Client: The target is ArsR, a bacterial regulatory protein, or possibly one domain of it. Its sequence is: MEIIEIFKILSDETRFKIIELLLQNDYCVGALASKLNISSAAVSQHLQILRKAGIVKGEKRGYWTHYIVERNVIRKMAETLSKFADLPKNNKNFCSRESLDEKTPCKCDFKFSERKKQFKK

The starting design is a 72-residue minibinder: SEEELRQRIREIAARMGVELEPEEDDGILTFRDANGQEYFAPLSDYPGLSDEEIDAKLAETFAEQRERAAAQ

Predicted complex (target, then binder):
Amino acid sequence: MEIIEIFKILSDETRFKIIELLLQNDYCVGALASKLNISSAAVSQHLQILRKAGIVKGEKRGYWTHYIVERNVIRKMAETLSKFADLPKNNKNFCSRESLDEKTPCKCDFKFSERKKQFKK
Amino acid sequence: SEEELRQRIREIAARMGVELEPEEDDGILTFRDANGQEYFAPLSDYPGLSDEEIDAKLAETFAEQRERAAAQ
């Protein structure tokens, strides 16, 4: 599954809260439903989405199942965001007028809009 | 037993036009109706319930999840 789909899945407020709760404790569906004040069926629907995406897994103990967050998935998300934060600026003609057709001229000029502050002191 | 409980649930759901999907050993009951709509419920909610109680709980669950699917 592509990382963007994982971010989309966790953008849901209820699923986000489920992940926070499960990272702190091994809750069953009933406990999650109580803490979130939603039905156990609604929790099950969210957990199924999370499980199919590989974000959580269930450990069945008779009729009860406890859910565990796959922490390696959480780490991969963090690594992705960290890499975005560290992307260098491209100082070449990223939005070059030579690459635009006449029908859709681009008004941005990254070369001319990039003014270097003087760091000489 | 769990197998007997699942069979009771399967039979009751079938009378509502909803099929219980094969077990995935994750503690979630997954159902599908003739329109392809999926429904979910925790297995842990059902032990100890009579057939009438199972019927009522499944009906409530399917109605709730139809409403949620329509709102999305």

What is the site like?

Consultant: It spans a target helix bearing Ala41, Ser44, Gln45, Gln48 and Arg51, and nearby strands and a loop bearing Lys60, Tyr63 and Tyr67. All structures and outcomes here are computed predictions, not assay measurements.

Client: The first step substitutes I28V/D45E in the binder. What happens?

Consultant: The pair is predicted to stabilize the complex and becomes the parent, the best design so far. In the binder's first strand, Ile28 rests against target Leu47 and Gln48, whereas the smaller Val28 only grazes target Thr65 and Tyr67. Loop residue Glu45 keeps the aspartate's hydrogen bond to target Ser40, and the backbone of binder residues 26 and 27 gains bonds to target Thr65. Neither substitution can be credited alone.

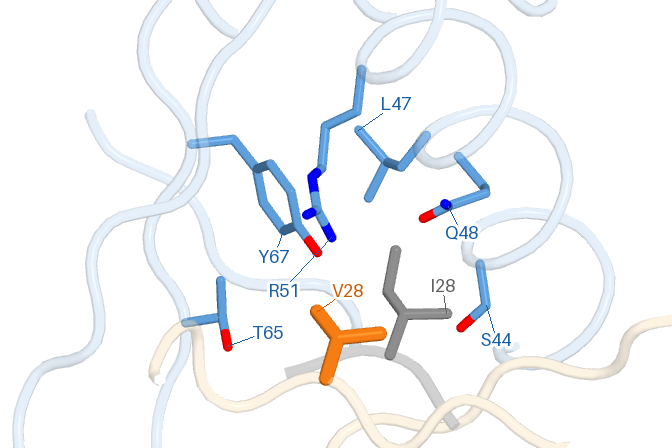
I28V near target Leu47, Gln48, Thr65 and Tyr67, with the old side chain gray, the new one orange and target residues blue. These views use one predicted model apiece and draw its polar contacts as dashes; a bond that most other predictions lack is treated as absent in the text.

Client: What about Q65Y, in the binder's second helix?

Consultant: That is predicted to destabilize the complex. Like glutamine, tyrosine touches target Ala41 and Gln45 and bonds to the Ala41 backbone, but a backbone hydrogen bond with Gln45 disappears. Binder Phe40 and Glu64 also lose contacts, so the bulky phenol may unsettle its neighbours.

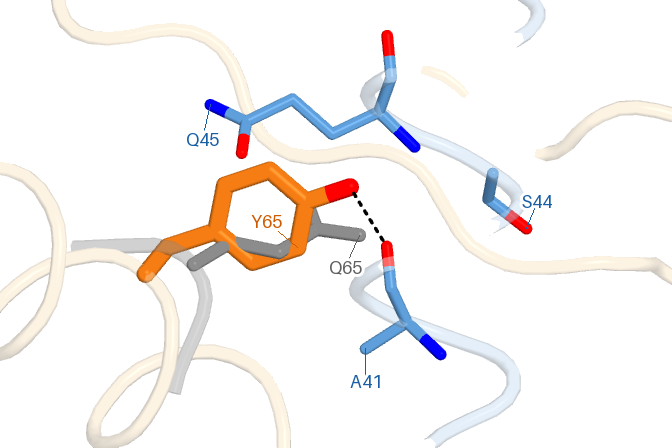
Q65Y beside target Ala41, Ser44 and Gln45.

Client: And D26E, in the loop before the binder's first strand?

Consultant: The prediction is a strong destabilization. Glutamate retains the backbone bond to target Thr65 and reaches target Lys60, while the binder's second helix loses contacts with target Ala41 and Gln45. The local contacts do not explain so large a drop.

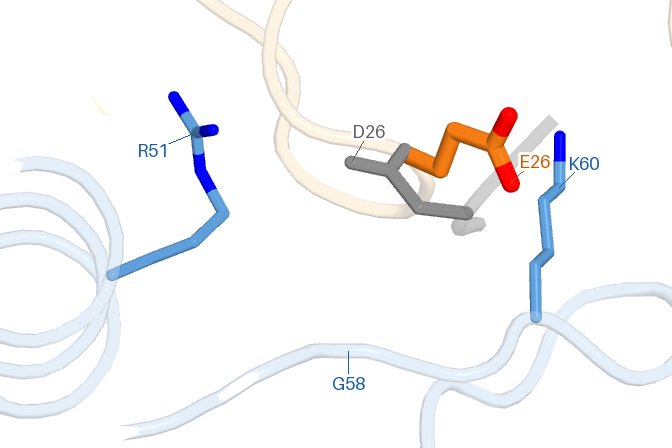
D26E with target Arg51, Gly58 and Lys60.

Client: How does D26F fare?

Consultant: It is predicted to stabilize the complex, making it the new parent. Aspartate offers just a backbone bond to target Thr65. Phenylalanine bonds through its backbone to target Tyr67 and nestles among target Leu47, Gln48, Arg51, Val56, Lys57, Gly58 and Tyr67. The ring probably fills a pocket between helix and strands, burying nonpolar surface that a carboxylate suits poorly.

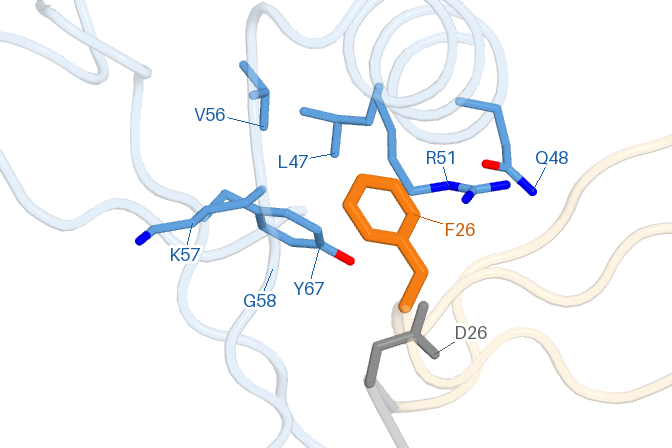
D26F among target Leu47, Gln48, Arg51, Val56, Lys57, Gly58 and Tyr67.

Client: Next is P42Q, in the binder's second strand.

Consultant: This step is predicted to destabilize the complex sharply. Proline sits against target Val29 and Ser40; glutamine keeps Val29 but trades Ser40 for a hydrogen bond to target Ser44. Elsewhere, binder Asp25 loses its salt bridge to target Lys60, and binder Arg6 approaches that like charge. Proline's compact, rigid ring may help hold the binder in register.

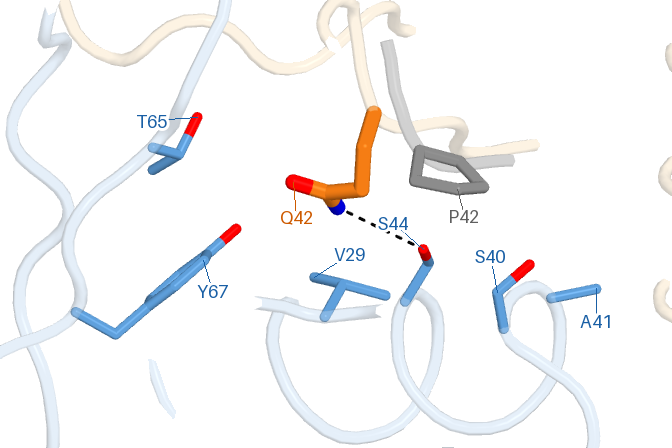
P42Q near target Val29, Ser40 and Ser44.

Client: What does F40R do on that same strand?

Consultant: It is predicted to destabilize the complex severely. Phe40 lies across target Ser44, Gln45 and Gln48, but with arginine the binder has no reliable placement, so new contacts cannot be described. A flexible, charged chain is presumably a poor replacement for a flat ring.

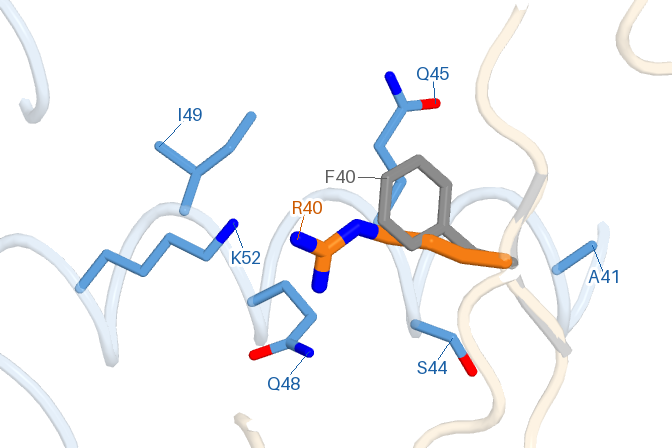
F40R laid onto the parent's pose, near target Ser44, Gln45 and Gln48.

Client: And F40V/E64D?

Consultant: Together they are predicted to destabilize the complex greatly. Valine still touches target Ser44 and Gln45 but falls short of Gln48. In the binder's second helix, Asp64 has no lasting target contact, whereas Glu64 hydrogen-bonds to target Ser39. Both side chains lose reach, and either could be responsible.

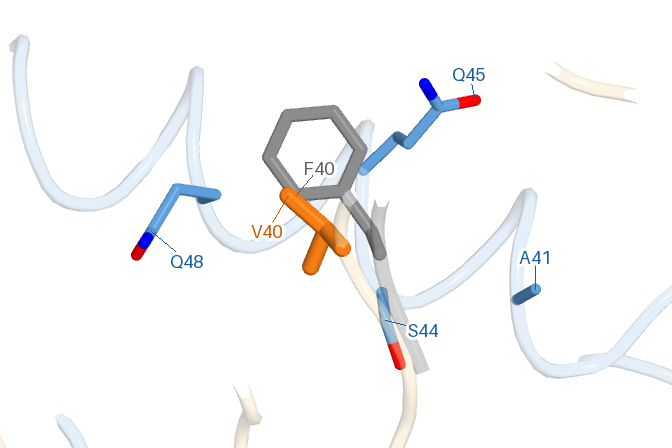
F40V beside target Ser44, Gln45 and Gln48.

Client: Back in the binder's loop, what about F26L?

Consultant: A large destabilization is predicted. Leucine makes backbone bonds to target Thr65 and Tyr67, but of the pocket around phenylalanine it packs only against Arg51. Binder Glu24 and Asp25 also lose their salt bridges to target Arg51 and Lys60. Hydrophobicity alone seems insufficient without the ring's size and shape.

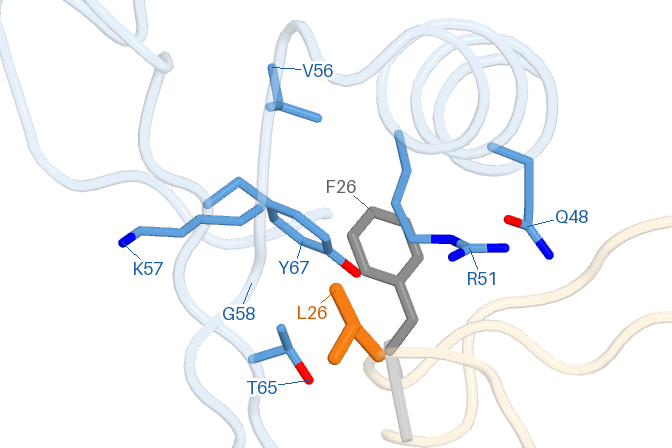
F26L with target Arg51, Val56, Gly58, Thr65 and Tyr67.

Client: How about T30I/P47A?

Consultant: The complex is predicted to be heavily destabilized. In the binder's first strand, isoleucine replaces threonine's hydrogen bond to target Gln48 with simple contact, and binder Phe26 and Val28 lose touch with that glutamine. Loop residue Ala47 meets target Tyr63 as proline does. The missing hydroxyl could matter, but so could a looser loop.

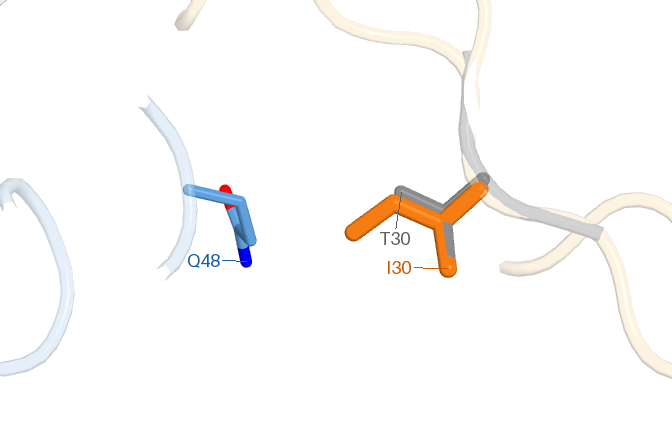
T30I next to target Gln48.

Client: What comes of F40M/E64W?

Consultant: This pair is predicted to destabilize the complex markedly. The parent's ring on the target helix and its glutamate bond to target Ser39 are both replaced, and the variant's binding arrangement is too uncertain to interpret or to blame on one substitution.

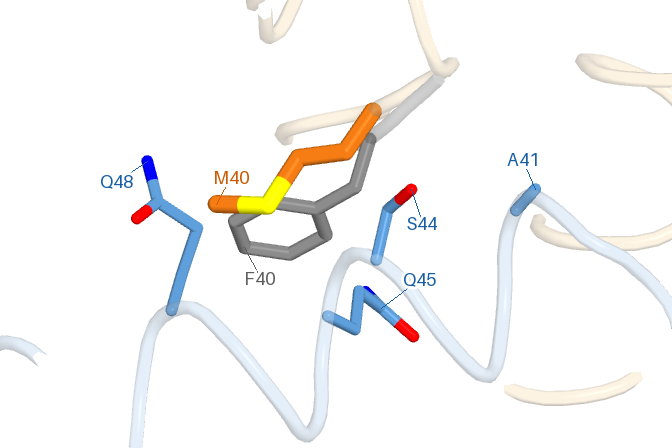
F40M near target Ser44, Gln45 and Gln48.

Client: And F40L alone?

Consultant: It is predicted to destabilize the complex drastically, again without a dependable pose. Leucine preserves nonpolar character, which suggests that covering target Ser44, Gln45 and Gln48 takes a broad aromatic face.

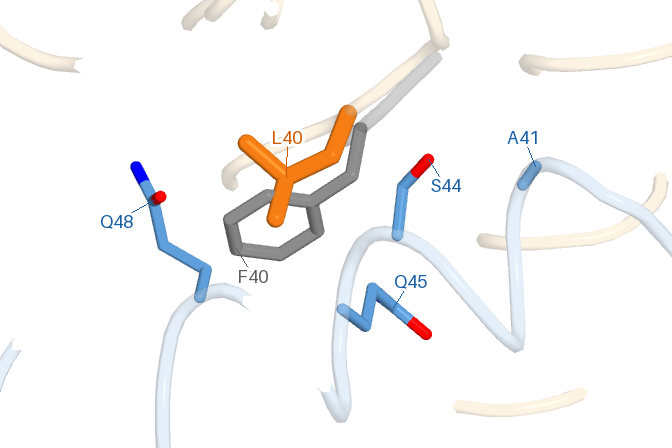
F40L alongside target Ser44, Gln45 and Gln48.

Client: What does Q65F do in the binder's second helix?

Consultant: Phenylalanine is predicted to stabilize the complex and is carried forward. In this parent, Gln65 hardly reaches target Ala41, while Phe65 lies against both Ala41 and Gln45 of the target. Tyrosine touches them too, so a ring is not the whole explanation. Its hydroxyl may be unwelcome, though that step starts from a different parent.

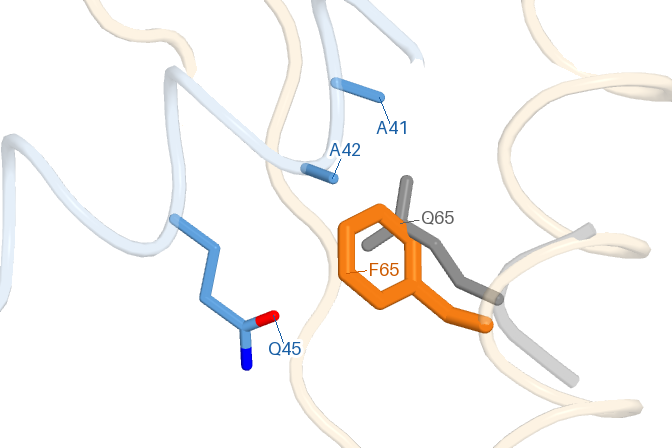
Q65F beside target Ala41, Ala42 and Gln45.

Client: Then F65L?

Consultant: Here the prediction is that the complex is destabilized. Leucine keeps target Ala41 but loses target Gln45, probably because it covers less of the helix. A new salt bridge from binder Glu38 to target Lys52 evidently does not compensate.

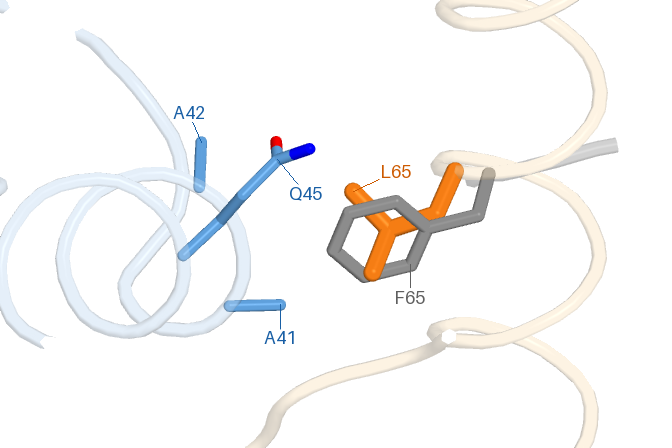
F65L with target Ala41, Ala42 and Gln45.

Client: What about E2R/E45N?

Consultant: These substitutions are predicted to destabilize the complex. In the binder's first helix, Arg2 gives up glutamate's salt bridge to target Lys60, although it touches Lys60 and Tyr63 and bonds to target Thr65 and the backbone of Gly62 and Trp64. Binder Asn45 keeps the bond to target Ser40, while binder Glu23 also loses its bridge to Lys60. Poorer charge matching is a plausible cause, but the two effects are not separated.

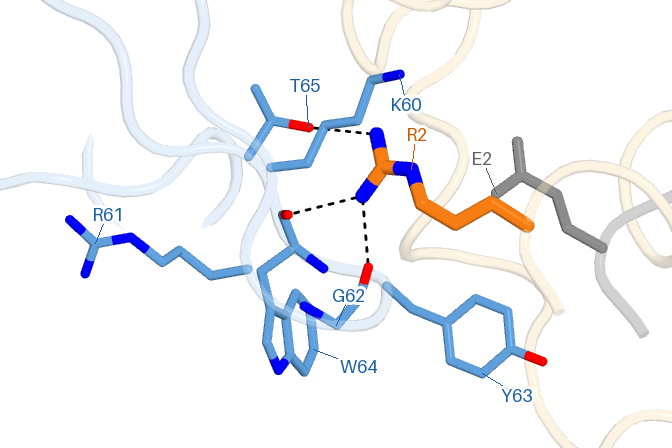
E2R near target Lys60, Gly62, Tyr63, Trp64 and Thr65.

Client: And F26Y/V28L?

Consultant: They are predicted to destabilize the complex substantially. Tyr26 makes backbone bonds to target Thr65 and Tyr67 but packs against only Arg51 and Gly58 of the pocket. Leu28 extends beyond valine's contact with target Ser44 to Leu47, Gln48 and Tyr67, all of which Phe26 touches in the parent. The leucine may crowd the ring out, or the hydroxyl may fit badly.

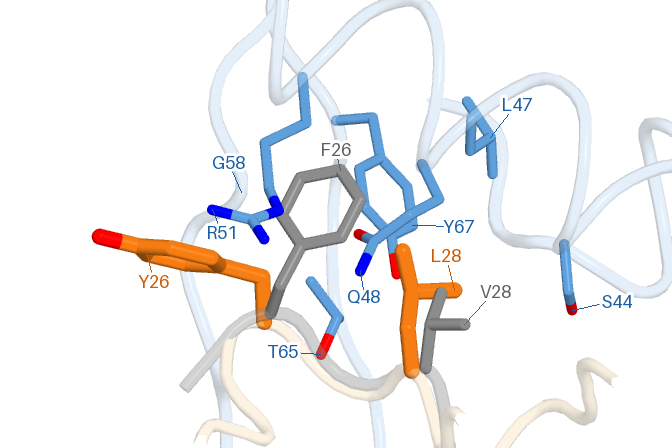
F26Y/V28L among target Ser44, Leu47, Gln48, Arg51, Gly58 and Tyr67.

Client: How does F40P/E45D turn out?

Consultant: It is predicted to destabilize the complex a great deal. Proline retains only target Gln45 of phenylalanine's contacts and may distort the binder's strand. Binder Asp45 still bonds to target Ser40, but binder Glu24 loses target Gln48 and Arg51, with Asp25 taking over the arginine. Losing the ring is the likelier cause, given F40L and F40R, though it is not isolated here.

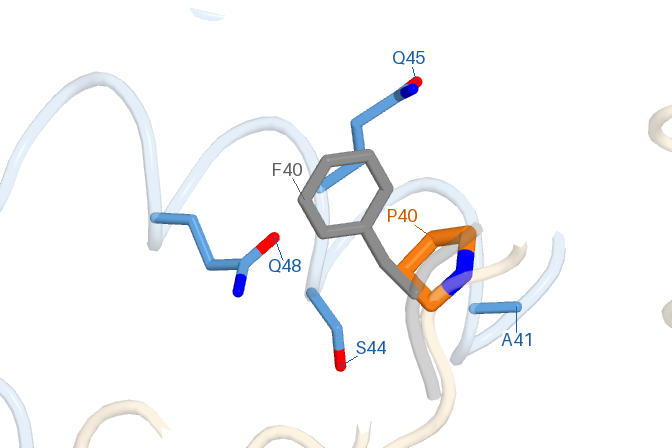
F40P near target Ser44, Gln45 and Gln48.

Client: Which design is best overall?

Consultant: The one carrying D26F/I28V/D45E/Q65F. It is predicted to form a far more stable complex than the starting design, with a confidently modelled interface. Its sequence is: SEEELRQRIREIAARMGVELEPEEDFGVLTFRDANGQEYFAPLSEYPGLSDEEIDAKLAETFAEFRERAAAQ

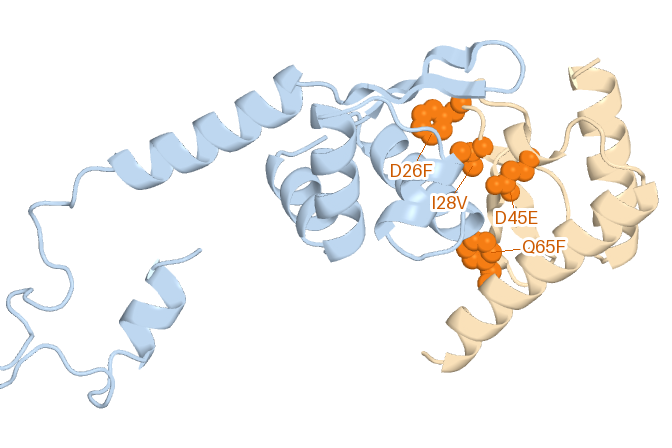
The final complex, with the target pale blue, the binder pale orange and side chains that differ from the start as orange spheres.

Client: So what does this target want from a binder?

Consultant: The predictions favor three phenylalanines: binder Phe26 in the pocket between the target's helix and strands, Phe40 across target Ser44, Gln45 and Gln48, and Phe65 on target Ala41 and Gln45. They also favor binder Pro42 against target Val29 and Ser40.

Around these, the best design has a small Val28, acids at binder positions 2, 23, 24 and 25 facing target Lys60 and Arg51, and hydrogen bonds from binder Thr30, Glu45 and Glu64 to target Gln48, Ser40 and Ser39, respectively. That support is less certain, since these positions change only in pairs or not at all.

The predictions argue against leucine in place of any of the three rings, charged side chains at binder positions 26 and 40, and glutamine at 42. Tyrosine at 26 or 65 also calls for caution.